Reshaping a minibinder against a bacterial acyl dehydratase

A helical methionine, its flexible, oily side chain available to a partner, marks this site on an acyl dehydratase from Pseudomonadota. Nearby lie leucines, an exposed strand and several polar loop residues. The starting binder was an 80-residue miniprotein. Every structure and binding effect described here was predicted by computation, not measured.

Target sequence: MATLEEIYHTCLYWDELEVGTEFSTAGRTITEADVVGFAGLTADFNRAHVDEEFAQQGPFGKRIAHGLLVASISVGLATRSMVHQLIETTQIAVMENTIKFVKPTLIGDTIHVDISVIEKRETSNPKRGVTIFRRLTKNQKGETLIDSRVVYLMKTRSITECLS

Starting binder: GGGSWNIPPTIFEAILRRFLPRREDREEFLRLLREAPGPEDLEPAFEFVNEVMEANGYESYQLYSRPEVRQLRAAALRER

The two are predicted to dock like this:
Amino acid sequence: MATLEEIYHTCLYWDELEVGTEFSTAGRTITEADVVGFAGLTADFNRAHVDEEFAQQGPFGKRIAHGLLVASISVGLATRSMVHQLIETTQIAVMENTIKFVKPTLIGDTIHVDISVIEKRETSNPKRGVTIFRRLTKNQKGETLIDSRVVYLMKTRSITECLS
Amino acid sequence: GGGSWNIPPTIFEAILRRFLPRREDREEFLRLLREAPGPEDLEPAFEFVNEVMEANGYESYQLYSRPEVRQLRAAALRER
């Protein structure tokens, strides 16, 4: 079993994340259990999500997942990605998540998230920097379902480490 | 590049060191990635990396997916 010390010895700071870095997450199938559970958790029982007879008469022909359920699962996929696991100890906060719902997600769709570093900004505190990720949630056909922009505040590598 | 994946060398090395802390395991994984005939022929690399990670105590949600292994192959070939 990898120790906590081994995990902390390999990490990425704001300094090492390059604009143009691109990576993707594992896949995850959206299930009926997810939709029913999210409806119960949030009390969002809109008929488009919970009433198959109603949804069959609607524009998509079947029930659709809540947009925010899919966005929440997308965040989970992103945080478990190879790169985000390396910043777990150097991220300070997620400051902003701007979410655009592009297409509905159907029960049974398998989603993954394509992630890129699109911008880095310095802050007035040299121990901290901002990294901006674009996250595209895509289904098994490669269609974009969600387009989001996520702003992270991150630690910079120490001045002492830079001089070493 | 022409693919949609771009994992810079510094980040690629950090990924390998974090998840394959023994040098011998990193060397074997790289060999399997590079010797695969194409991106659809990565089952040996996929099985190897996940078996090593499980033996080192990683949980199932931390393990590499097949698409992630393909991304790592693209990075490994660029170093060569």

In the starting model, the binder's first helix lay against target Leu12, Leu17, Met82 and Leu86. Its N-terminal loop met the target strand around Glu22, and its fourth helix approached Met82 as well. Each variant carried substitutions in the incumbent, the best design so far, and was compared with it. Because the substitutions came in pairs, an outcome belonged to the pair.

The first variant, p.Ala14Gln with p.Leu72Met, was predicted to be strongly deleterious. Ala14, in the first helix, had rested on target Leu12, and Leu72, in the fourth, on target Met82. A longer, polar glutamine may have suited the leucine poorly, but the variant could not be placed reliably on the target, so the cause remained uncertain.

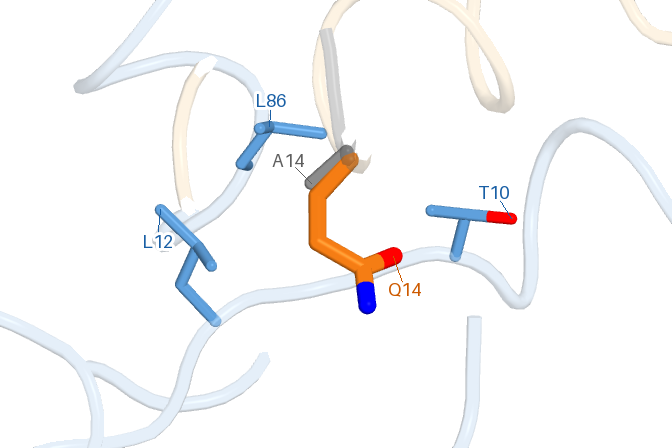
Position 14 in p.Ala14Gln beside target Thr10, Leu12 and Leu86, with the old side chain gray, the new one orange and target residues blue. These views use one predicted model apiece and draw its polar contacts as dashes; the text counts only contacts that most of the models share.

Combining the loop substitutions p.Tyr58Leu and p.Ser65Ala also gave a strongly deleterious prediction. Tyr58 had made no consistent target contact, while Ser65 had lain against target Ala26. No dependable binding arrangement emerged, and these modest starting contacts did not explain so large an effect.

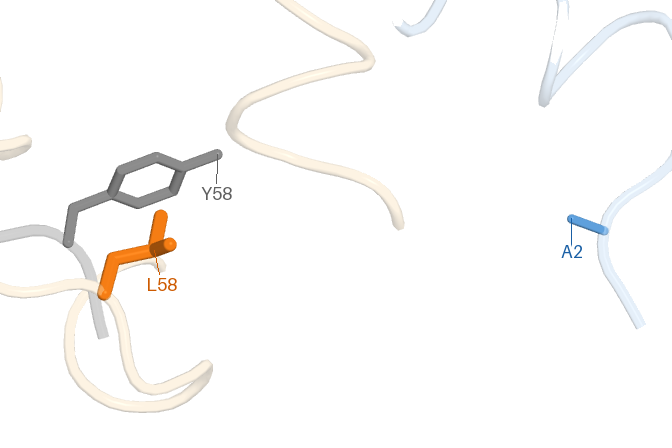
The p.Tyr58Leu substitution, shown with target Ala2.

Next came p.Arg18Leu with p.Ser65Glu, predicted to be highly deleterious. From the first helix, Arg18 had touched target Ile7, Thr10 and Leu86 and hydrogen-bonded to the backbone of Thr10 and Gln85. A leucine side chain cannot form such bonds, and glutamate brought bulk and charge to a position beside target Ala26. Either could have mattered, and the variant's placement was unresolved.

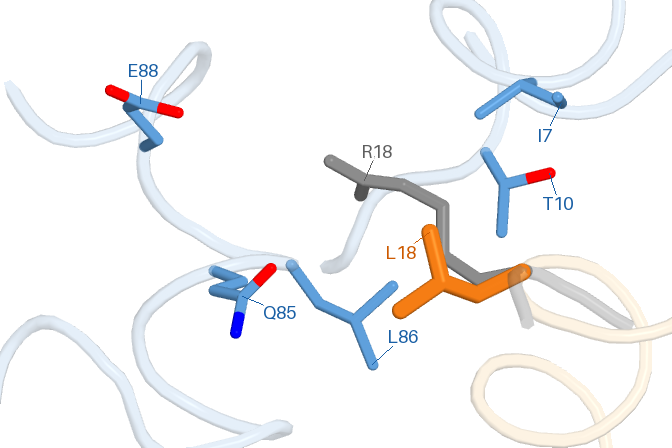
The p.Arg18Leu substitution amid target Ile7, Thr10, Gln85, Leu86 and Glu88.

The pair p.Arg17Lys and p.Leu72Ala was predicted to be deleterious. Binder position 17 stayed peripheral, with lysine, like arginine, only brushing the target. Alanine at 72 no longer held steady contact with target Met82, and the binder shifted: its Phe19 gained Met82 and Leu86, while its Ile11 lost target Thr21. Shortening the leucine plausibly removed a support.

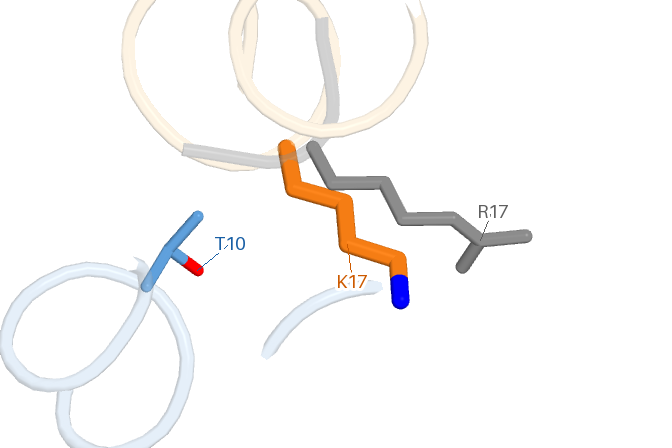
The p.Arg17Lys substitution near target Thr10.

For p.Asn6Leu with p.Tyr61Asp, both in loops, the predicted effect was severely deleterious. Asn6 had hydrogen-bonded to the backbone of target Gly20 and paired main chain to main chain with Glu22; Tyr61 had leaned on target Arg80. The model offered no trustworthy complex. Leucine's lack of an amide may have hurt at the strand, and any attraction between aspartate and arginine evidently did not rescue the pair.

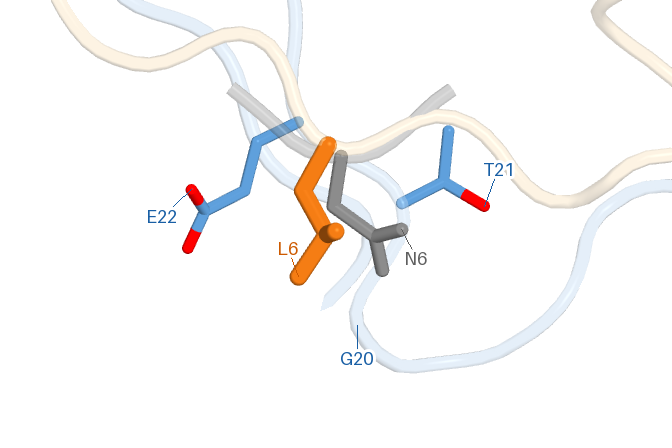
The p.Asn6Leu substitution alongside target Gly20, Thr21 and Glu22.

A variant carrying p.Tyr64Leu and p.Arg66Pro was predicted to be beneficial and became the incumbent. Loop residue Tyr64 had pressed against target Met82, which leucine only grazed, and neither residue at 66 engaged the target steadily. Elsewhere, binder Phe19 gained target Met82 and Leu86 and binder Thr10 reached target Glu16, although Ile15 lost Leu86. The smaller leucine may have let the binder settle differently, or proline may have stiffened the start of the fourth helix.

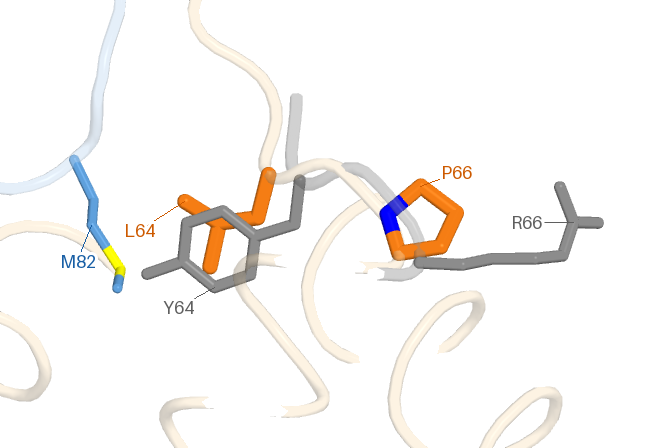
The p.Tyr64Leu and p.Arg66Pro substitutions, with target Met82.

On this new background, p.Pro8Glu with p.Tyr58Leu was predicted to be strongly deleterious. Pro8, in the N-terminal loop, had sat against target Glu18 and Thr21. Glutamate lost Thr21 and put a negative charge close to Glu18, a likely repulsion, while binder Ile11 came away from target Leu17 and Thr21. Tyr58 had by now been touching target Ile7, a contact leucine did not maintain.

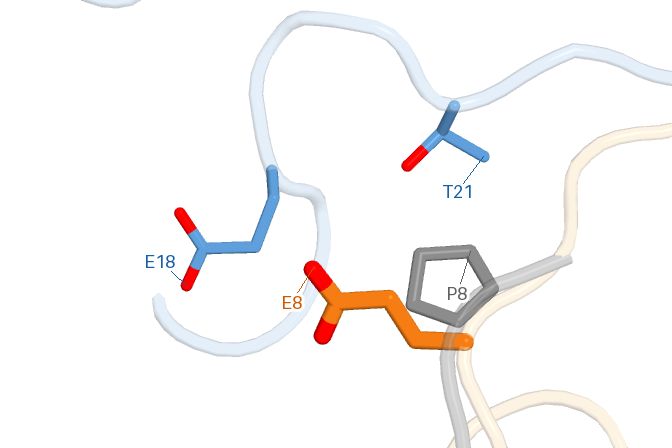
The p.Pro8Glu substitution next to target Glu18 and Thr21.

The prediction for p.Phe19Gln with p.Gln71Asn was likewise strongly deleterious. Phe19, in the first helix, had covered target Met82, Gln85 and Leu86, whereas glutamine only skimmed Met82. Gln71, in the fourth helix, had touched target Ser24 and Met82 and bonded to the Ser24 backbone; the shorter asparagine hardly reached Ser24. Binder Arg18 also lost its hydrogen bonds. Both nonpolar cover and polar reach appeared to suffer.

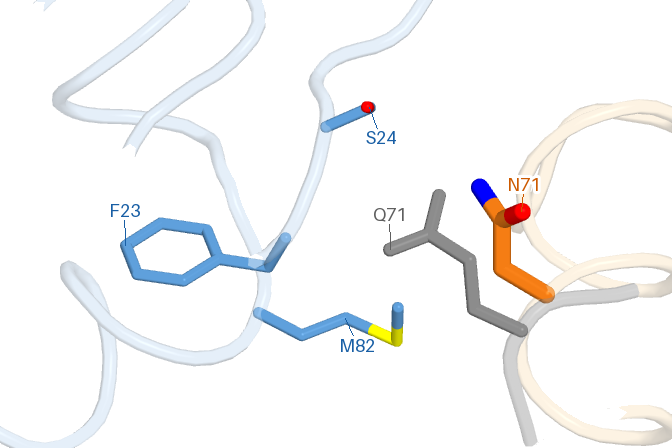
The p.Gln71Asn substitution with target Phe23, Ser24 and Met82.

Introducing p.Ile15Val and p.Asn56Val was predicted to be deleterious. Valine at 15 still met target Met82, and valine at 56, in the third helix, settled against target Ile7, which asparagine had only brushed. Binder Ser4 lost a hydrogen bond to target Glu22, while Gln71 gained one to that residue's backbone. These contacts gave no clear reason for the decline.

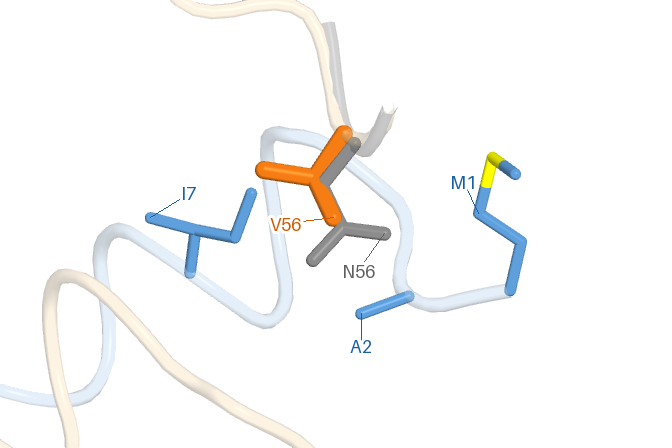
The p.Asn56Val substitution near target Met1, Ala2 and Ile7.

The combination of p.Tyr61Ile and p.Glu68Asp was predicted to be neutral, leaving the incumbent in place. Isoleucine kept little of the tyrosine's contact with target Arg80. In the fourth helix, aspartate still touched target Met82 but lacked glutamate's hydrogen bond to its backbone. Binder Gln62 lost target Gln85, while Trp5 gained contacts with target Phe23 and Ser24, so gains may have offset losses.

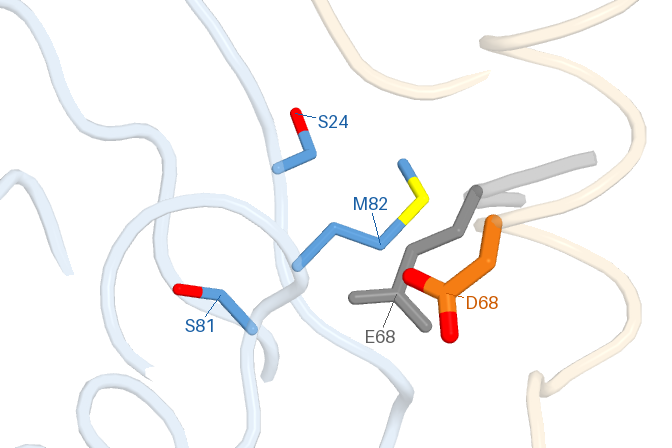
The p.Glu68Asp substitution beside target Ser24, Ser81 and Met82.

With p.Thr10Arg and p.Ile15Leu, both in the first helix, the prediction was again neutral, and neither was retained. Arginine lay against target Glu16 as threonine had, with no salt bridge evident. Leucine extended the contact at 15 from target Met82 to Val83 and Leu86, while binder Gln62 lost its packing against target Gln85. Touching more residues did not guarantee a better design.

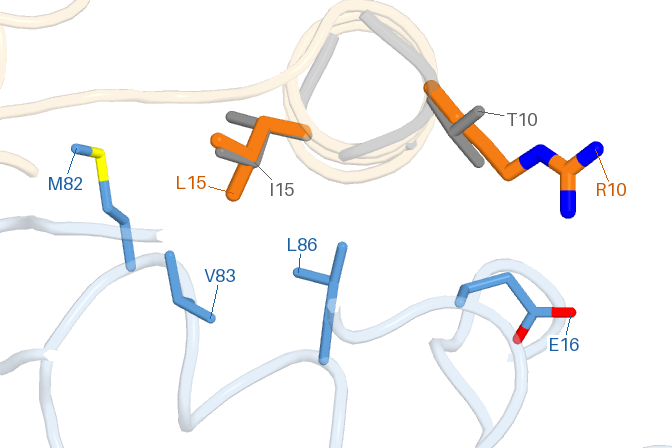
The p.Ile15Leu and p.Thr10Arg substitutions with target Glu16, Met82, Val83 and Leu86.

Pairing p.Ala55Glu with p.Glu68Trp was predicted to be severely deleterious. Ala55, in the third helix, had no regular target partner, while Glu68 had both touched and hydrogen-bonded to target Met82. The variant found no convincing position on the target. Since aspartate had been tolerated without that bond, tryptophan's bulk was a likelier culprit than the missing bond, though glutamate at 55 could also have disturbed the fold.

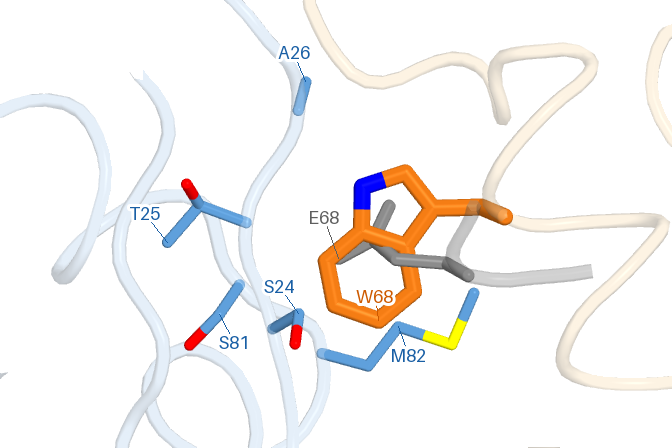
The p.Glu68Trp substitution among target Ser24, Thr25, Ala26, Ser81 and Met82.

The neighboring substitutions p.Arg18Gln and p.Phe19Ile drew a strongly deleterious prediction. Glutamine kept only target Leu86 from arginine's contacts, forfeiting the backbone bonds to Thr10 and Gln85. Isoleucine, although hydrophobic, made no lasting contact where phenylalanine had spanned target Met82, Gln85 and Leu86. Reach and shape seemed to matter at both positions.

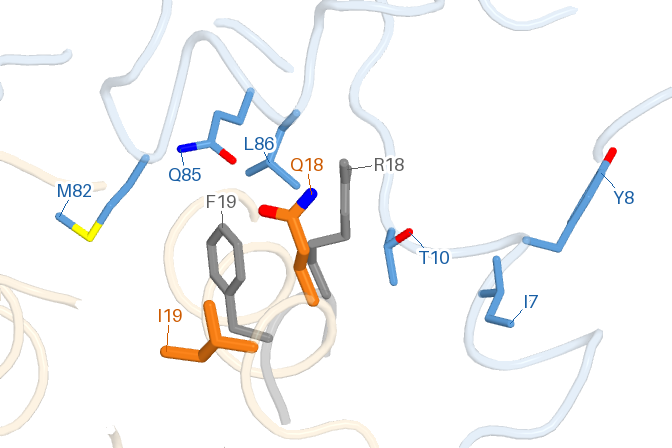
The p.Arg18Gln and p.Phe19Ile substitutions facing target Ile7, Tyr8, Thr10, Met82, Gln85 and Leu86.

Together, p.Arg18Thr and p.Gln71Leu were predicted to be deleterious. Threonine touched target Leu86 and bonded to the backbone of target His9, replacing arginine's bridge between Thr10 and Gln85. Leucine lay against target Phe23, Ser24 and Met82 but could not hydrogen-bond to the Ser24 backbone. The new contacts apparently failed to repay the lost polar anchors.

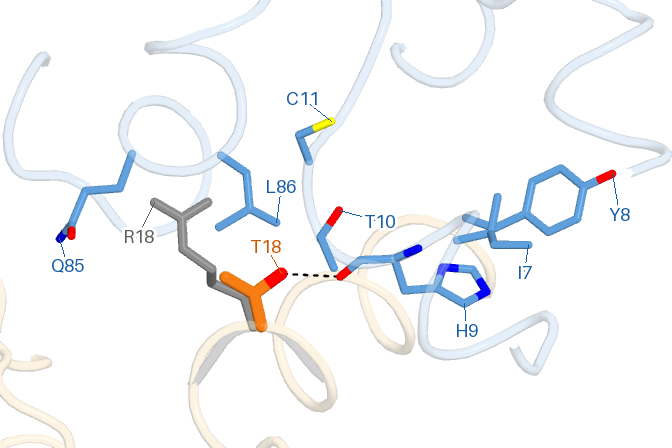
The p.Arg18Thr substitution with target His9, Thr10, Gln85 and Leu86 among its neighbors.

The variant with p.Tyr58Phe and p.Pro67Val was predicted to be beneficial and replaced the incumbent. Phenylalanine preserved the ring against target Ile7. Valine, in the fourth helix, lightly touched target Ser24, Thr25 and Ala26, where proline had brushed only Thr25. Binder Trp5 gained target Phe23 and a hydrogen bond to Ser24, and binder Arg22 reached target Met1, while Tyr61 left target Arg80. Shedding a hydroxyl near Ile7 or relaxing the helix start could have helped.

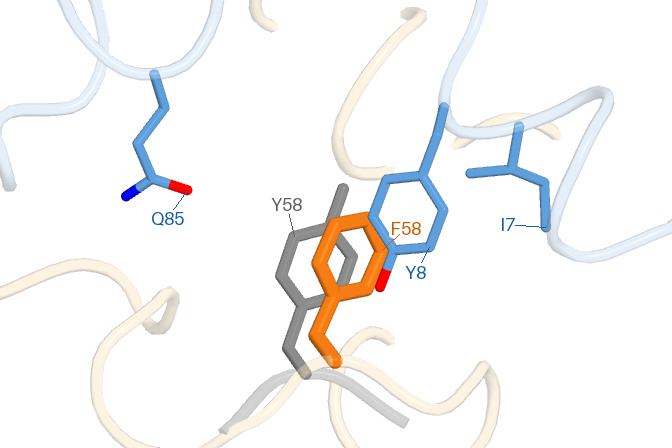
The p.Tyr58Phe substitution near target Ile7, Tyr8 and Gln85.

Adding p.Phe19Tyr and p.Val67Ile to that design was predicted to be deleterious. Isoleucine made the same light contacts as valine. Tyrosine kept target Met82 but lost Gln85 and Leu86, and binder Arg18 lost its bond to the target Thr10 backbone while gaining one to Gln85. The added hydroxyl may have fitted this largely nonpolar patch poorly.

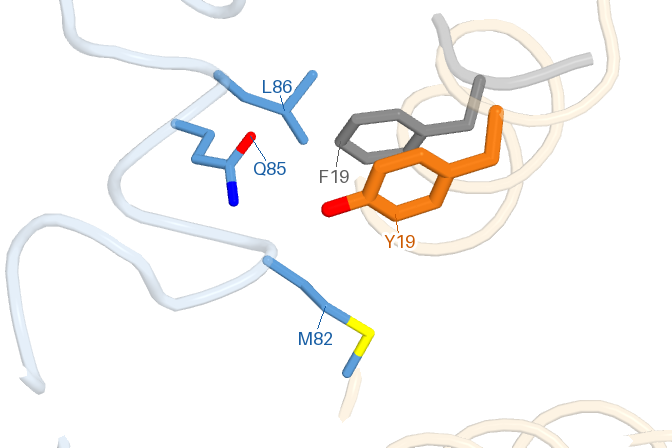
The p.Phe19Tyr substitution against target Met82, Gln85 and Leu86.

The best design overall therefore carried p.Tyr58Phe, p.Tyr64Leu, p.Arg66Pro and p.Pro67Val. It was predicted to be a large improvement on the start, with a confidently modelled interface.

Final binder: GGGSWNIPPTIFEAILRRFLPRREDREEFLRLLREAPGPEDLEPAFEFVNEVMEANGFESYQLLSPVEVRQLRAAALRER

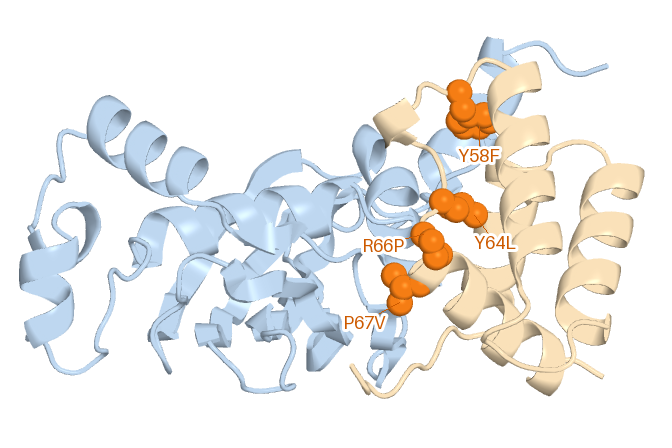
The final complex, with the target pale blue, the binder pale orange and side chains that differ from the start as orange spheres.

The predictions favored a binder that surrounded target Met82 with nonpolar side chains: isoleucine or leucine at 15, leucine at 72, and phenylalanine at 19, whose ring also covered target Gln85 and Leu86. They favored polar anchors on the target backbone, with Asn6 at Gly20 and Glu22, Arg18 at Thr10, and Gln71 at Ser24. Binder Trp5, Pro8, Ile11 and Ala14 lined the target's strand and adjoining loop, and an aromatic ring at 58 suited target Ile7. Glutamate or aspartate served at 68, and the improving pairs placed leucine at 64, proline at 66 and valine at 67.

With the caution that no substitution was tested alone, the predictions argued against negative charge beside target Glu18, great bulk at binder position 68, shortening binder residues 18, 71 or 72, and exchanging Phe19 for a polar, branched or hydroxyl-bearing side chain.